Substitutions in a minibinder against a GntR family regulator

The starting design is a 77-residue minibinder modelled against a GntR family transcriptional regulator from Jiangellaceae, possibly a single domain of it.

Target: MVEITTDDPRPPYVQIADDIRAQIDAGALKAGEKLPSGRELSTRYGVASMTVQRAMQLLRSEGRVVSWQGRGNFIADAGPEDSTDTAARIAWLEQAVRGLTERVDSLDARLGKADRG

Starting binder: SNNELNRKVKVKFKDPDGKEMEVEITMGLFIEIVRATDDVTLDLDIHGKKIYEQAGIKLTEDQFYAAAERIYEIAKQ

Predicted structure:
Amino acid sequence: MVEITTDDPRPPYVQIADDIRAQIDAGALKAGEKLPSGRELSTRYGVASMTVQRAMQLLRSEGRVVSWQGRGNFIADAGPEDSTDTAARIAWLEQAVRGLTERVDSLDARLGKADRG
Amino acid sequence: SNNELNRKVKVKFKDPDGKEMEVEITMGLFIEIVRATDDVTLDLDIHGKKIYEQAGIKLTEDQFYAAAERIYEIAKQ
């Protein structure tokens, strides 16, 4: 956990967004994972509720977080932005589509068929 | 009949520069903003747009968060 300090000249909400982004990049927060509640984040970072709101807005604007009103904030299914940008983005999109297809197939399989070899 | 959610509420707040501002919004939008603050789903493009539609005032990002903070303070009194 990164402490928010006044020694860093950036606004506290930027520091929080950086910490969450670093956790995503390090794999500590995975795609599709739900972020902690606003109360928990405020307590964890020692900041007011609106500071957490601004951090989350920044992460949403960057495509790192998706929000569902009434459900909270989730790590976006964003592929890596480094290296071969176009090919990697295409592969990431294909994987996202595959994941949705598998979820639909899983729902269909509930209707009666077990996996058989 | 009871139109509590359509009742207008005036919210007075200060932007970060100390400028006193006021928006008039429905109680429904007021409550929506409070709930979005609790869920950490407050969004300038969604809720700021609704404030503009109701109050005719297009808030800057800093003004929006100042307004939302004031709304939340009022709700939690």
């Amino acid at each position: 956990m990164v402490e928010i300090t006044t020694d860093d000249p950036r606004p506290p909400y930027v520091q929080i967004a950086d910490d969450i982004r670093a956790q995503i990049d390090a794999g500590a927060l995975k795609a599709g994972e739900k972020l902690p509640s606003g109360r928990e984040l405020s307590t964890r970072y020692g900041v007011a509720s609106m500071t957490v709101q601004r951090a989350m807005q920044l992460l949403r604007s960057e495509g790192r977080v998706v929000s569902w009103q009434g459900r909270g904030n989730f790590i976006a299914d964003a592929g890596p932005e480094d290296s071969t940008d176009t090919a990697a983005r295409i592969a990431w999109l294909e994987q996202a589509v595959r994941g949705l297809t598998e979820r639909v197939d899983s729902l269909d399989a509930r209707l009666g068929k077990a996996d058989r070899g | 009949s009871n139109n509590e959610l359509n009742r207008k509420v005036k919210v007075k707040f200060k932007d970060p520069d100390g400028k006193e501002m006021e928006v008039e919004i429905t109680m429904g939008l007021f409550i929506e903003i409070v709930r979005a603050t609790d869920d950490v789903t407050l969004d300038l493009d969604i809720h700021g747009k609704k404030i503009y539609e109701q109050a005719g005032i297009k808030l800057t990002e800093d003004q929006f968060y100042a307004a939302a903070e004031r709304i939340y303070e009022i709700a939690k009194q």

The binder's loop from V40 to D43 lies between the target helix bearing M50, Q53 and R60 and the target strands around Q69. The binder's third helix rests against target M50, Q53 and R54. All structures and binding changes here are computed, not measured.

Any binding penalty from D39K+L44A+Y65S?

Prediction: Yes, a large one. Binder D39 hydrogen-bonds to target G70, the L44 backbone bonds to target Q57, and Y65 lies against target Q53 and R54. The candidate has no reliable pose, so the reversed charge and the smaller side chains all remain suspects.

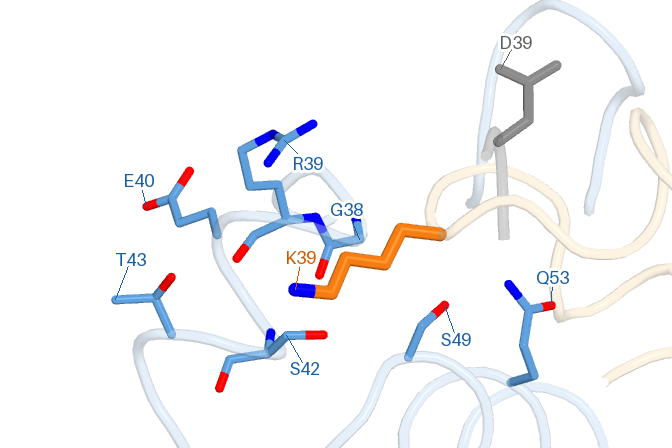
D39K on the earlier pose near target G38, R39 and Q53, with old side chains gray, new ones orange and target residues blue. Here and below, any dashes link polar atoms that lie close in one sampled model; only those that persist from model to model count as bonds in the text.

Does L42Y+A68D hurt or help binding?

Prediction: It hurts badly. Binder L42 and A68 both touch target M50, and the candidate cannot be placed with confidence. A bulky ring or a carboxylate may suit this greasy spot poorly.

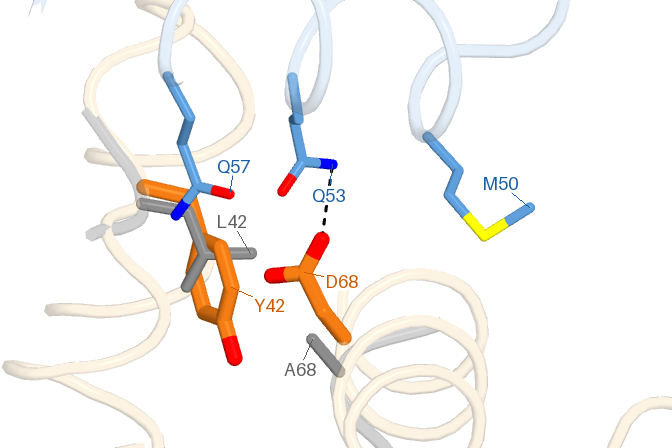
L42Y+A68D with target M50, Q53 and Q57.

Is binding lower or higher after L42E+Y65F?

Prediction: Much lower, with no dependable pose. Glutamate brings charge where leucine meets target M50, a plausible cost. Phenylalanine removes only the tyrosine hydroxyl, but its share is unknown.

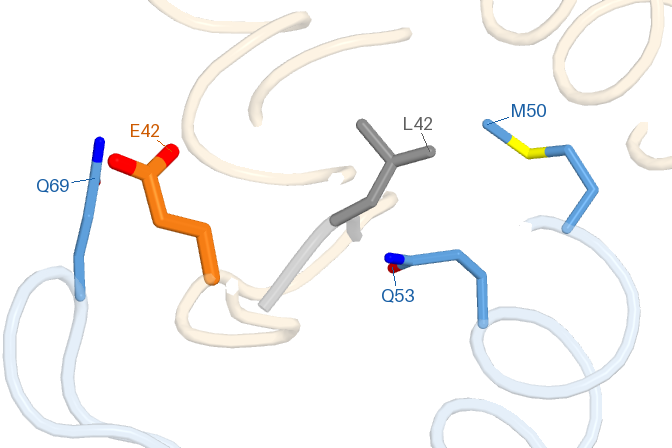
L42E on the earlier pose, with target M50, Q53 and Q69.

Is the interaction likely to be reinforced by Y65F+E69I?

Prediction: No, it is severely undermined, and the pose becomes uncertain. Binder E69 leans on target M50, so a greasier residue looks reasonable, as does keeping a ring at 65. The old contacts do not explain the loss.

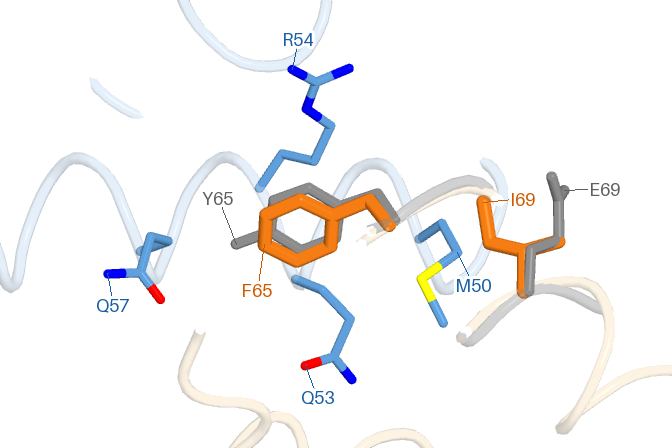
Y65F+E69I on the earlier pose, with target M50, Q53 and R54.

Does Y72L carry a binding penalty?

Prediction: Yes. Binder Y72, in the third helix, has no consistent target contact, yet the leucine candidate lacks a trustworthy pose. Any effect may be indirect.

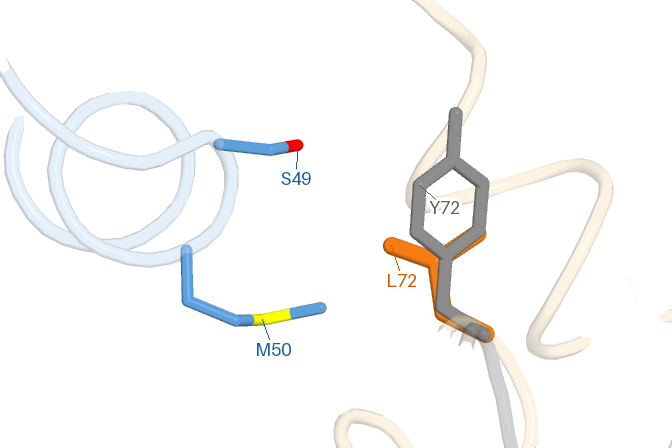
Y72L on the earlier pose, with target S49 and M50.

Does T41D+Y65D help or hurt?

Prediction: It hurts greatly, leaving no convincing pose. Binder T41 nestles against target S67, Q69 and G72. Aspartates there and in place of the Y65 ring may trade useful packing for charges that are costly to bury.

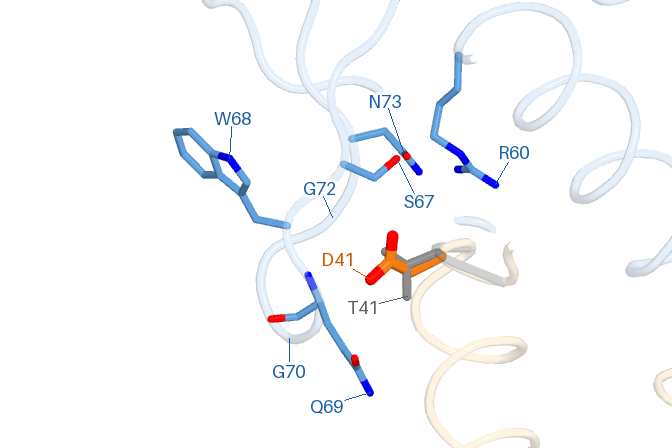
T41D on the earlier pose, with target S67, Q69 and G72.

Is binding lower or higher with V40A?

Prediction: Higher, making this the best design so far. Valine touches target V52, Q53 and M56, and its backbone bonds to target R60 and N73. Alanine keeps only the N73 bond. Binder D39 loses its bond to target G70, but the backbones of binder D38, D39 and T41 gain bonds to target G38, N73 and Q69, respectively. A smaller side chain seems to let the main chain settle against the target.

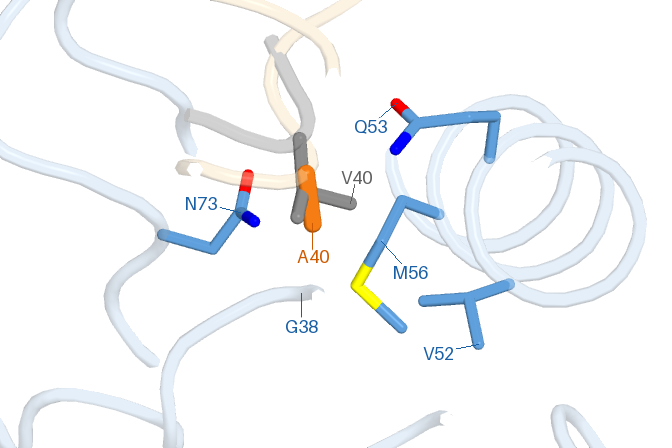
V40A with target V52, Q53, M56 and N73.

Is the interaction reinforced by adding D38Y+D39N?

Prediction: No, it is greatly weakened, and no clear pose emerges. These aspartates end the binder's first helix and bond through their backbones to target G38 and N73. Losing their negative charge near target R39 may matter, as may the bulk of tyrosine.

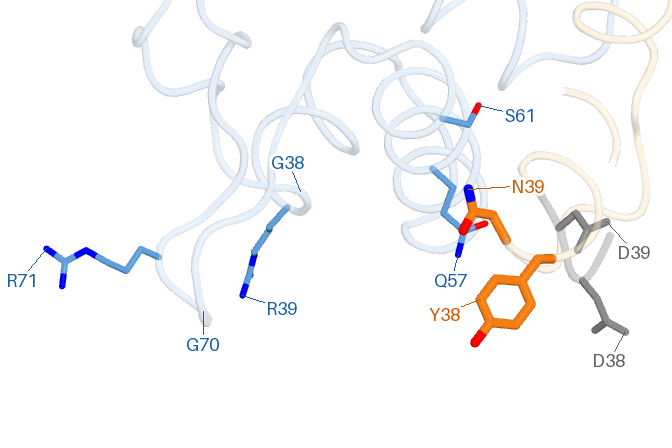
D38Y+D39N with target G38, R39 and G70.

Any binding penalty from A40G+K58D+Y72L?

Prediction: None; it is a bonus, and all three substitutions enter the best design so far. G40 keeps the backbone bond to target N73. Binder position 58 makes no lasting contact either way, and L72 only grazes target S49, on which tyrosine had come to rest.

The binder's D38 backbone gains a bond to target R39, and the D39 backbone switches from target N73 to G38. Binder K76 no longer sits near the like-charged target R39, while binder E69 eases off target M50. Glycine may let the loop fit more closely, but no substitution can be credited separately, and Y72L was unfavorable alone in the starting design.

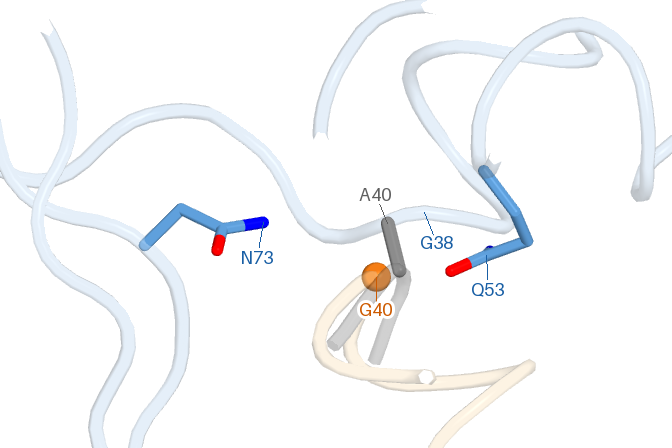
A40G, with the old binder laid onto the new pose, near target G38, Q53 and N73.

Does G40H+D43F+I46H hurt or help?

Prediction: It hurts sharply, and the placement is unreliable. Histidine may crowd position 40, while phenylalanine cannot keep binder D43's salt bridge to target R60 or its hydrogen bond to Q57. Binder I46, in the second helix, only brushes target Q69.

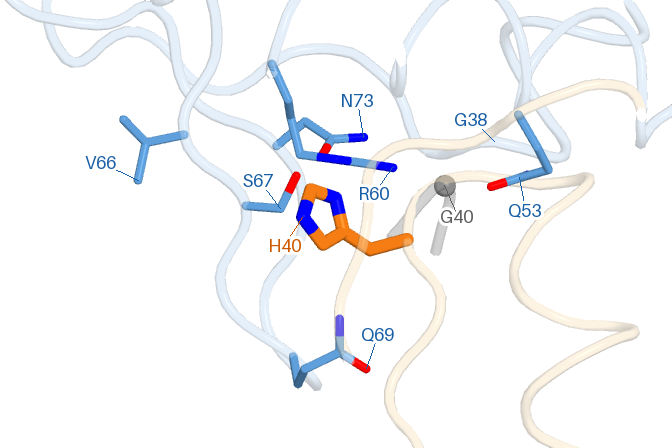
G40H on the earlier pose, with target G38, Q53 and N73.

Is binding lower or higher after L42M+I46V+A68S?

Prediction: Lower. Binder M42 preserves leucine's contacts and S68 still touches target M50, but V46 falls short of target Q69. Binder T41 also loses its hydrogen bonds to that glutamine, which may explain the decline.

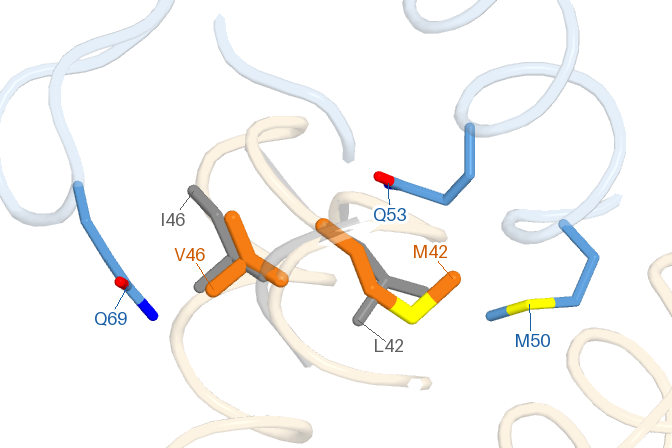
L42M+I46V with target M50, Q53 and Q69.

Is G40N+T41F+E61W likely to reinforce the interaction?

Prediction: No, it undermines it heavily, with no credible pose. Binder E61 scarcely reaches target R54, so the loop is the likelier trouble: both positions grow, and phenylalanine lacks the hydroxyl that threonine can offer target Q69.

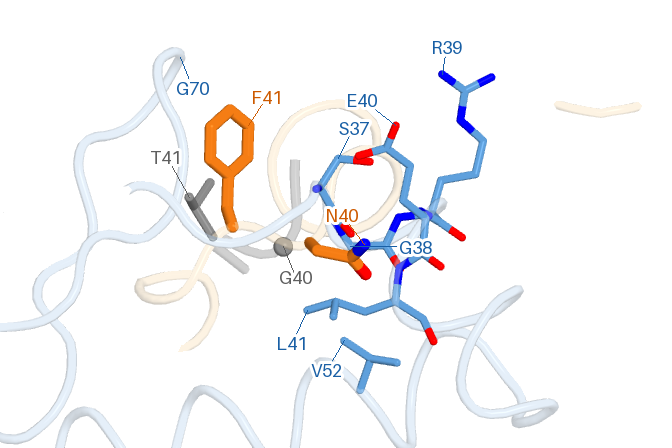
G40N+T41F on the earlier pose, with target G38, R39 and V52.

Is there a binding cost to D39W+D43E+E61A?

Prediction: Yes, a steep one, and the pose is unresolved. Tryptophan adds bulk where the binder's backbone meets target G38. Glutamate keeps the charge facing target R60 but lengthens its reach, and alanine removes an acid near target R54. Any of these could contribute.

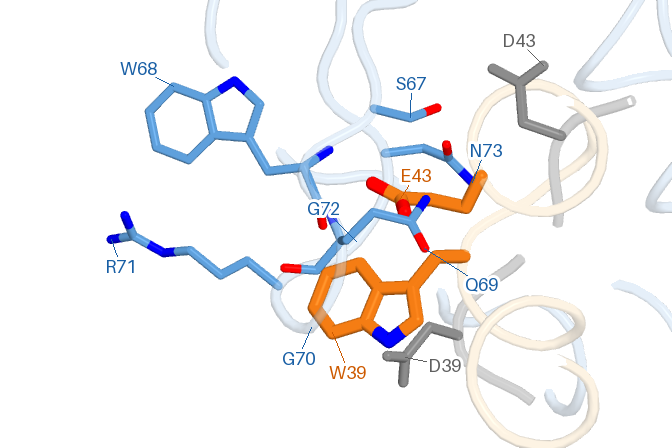
D39W+D43E on the earlier pose, with target Q69, G70 and N73.

Does Y65Q+E69K help or hurt binding?

Prediction: It hurts considerably, and the binder finds no firm placement. Glutamine gives up the ring lying on target Q53 and R54. Lysine reverses a charge that only skims target M50, and may be unwelcome on this arginine-rich face.

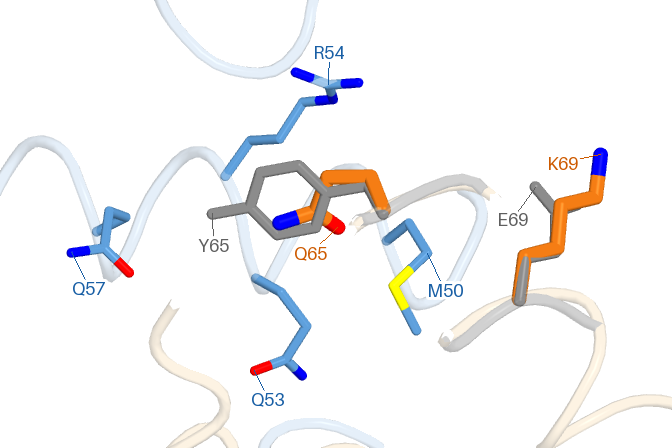
Y65Q+E69K on the earlier pose, with target M50, Q53 and R54.

Is binding lower or higher with L42A+L72Y?

Prediction: Much lower. Binder A42 keeps the backbone bonds to target Q53 and R60 but no longer reaches M50, while Y72, like leucine, hardly touches target S49. The binder also loses the D38 salt bridge to target R39, the L44 bond to target Q57 and T37's packing on target Q53. This suggests that leucine at 42 steadies the surrounding interface.

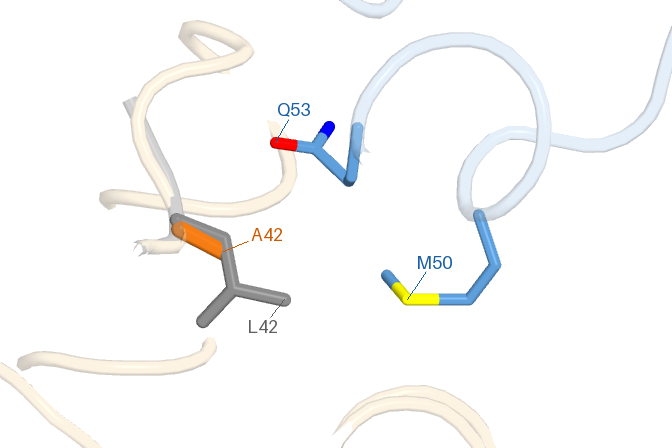
L42A with target M50 and Q53.

Is the interaction likely to be reinforced by I31E+T37I?

Prediction: Yes, and both substitutions are kept. In the binder's first helix, position 31 makes no regular target contact before or after. I37 gives up threonine's packing on target Q53 but keeps the backbone bond to it and still meets M50, which binder E69 now leans on again. A more hydrophobic neighbor may suit that methionine, though the two substitutions are not tested apart.

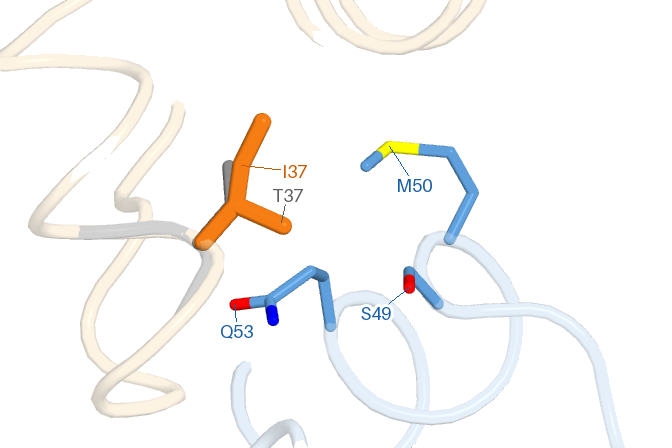
T37I with target S49, M50 and Q53.

This candidate is the best overall. It carries I31E+T37I+V40G+K58D+Y72L, has a confidently modelled interface and is predicted to bind far better than the start.

Final binder: SNNELNRKVKVKFKDPDGKEMEVEITMGLFEEIVRAIDDGTLDLDIHGKKIYEQAGIDLTEDQFYAAAERILEIAKQ

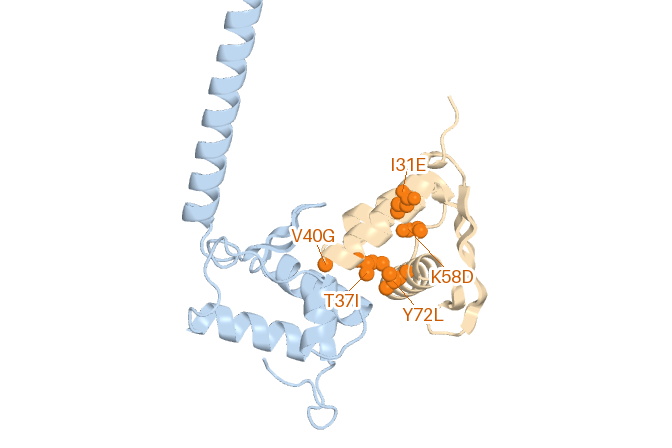
The final complex, with the target pale blue, the binder pale orange and side chains that differ from the start as orange spheres.

What does this target want from a binder? The predictions favor a stretch from 37 to 44 whose backbone bonds to target G38, R39, Q53, Q57, R60, Q69 and N73, with a very small residue at binder position 40. They favor covering target M50 with binder I37, L42, Y65 and A68, and keeping binder T41 to hydrogen-bond with target Q69, as H47 also does. Acidic binder residues D43 and D62 pair with target R60 and R54.

The changes to avoid appear to be bulk at 38 to 41, charge or a marked size change at 42, and replacement of Y65. These warnings all come from combined substitutions, so they are less certain than the predicted benefit of shrinking V40.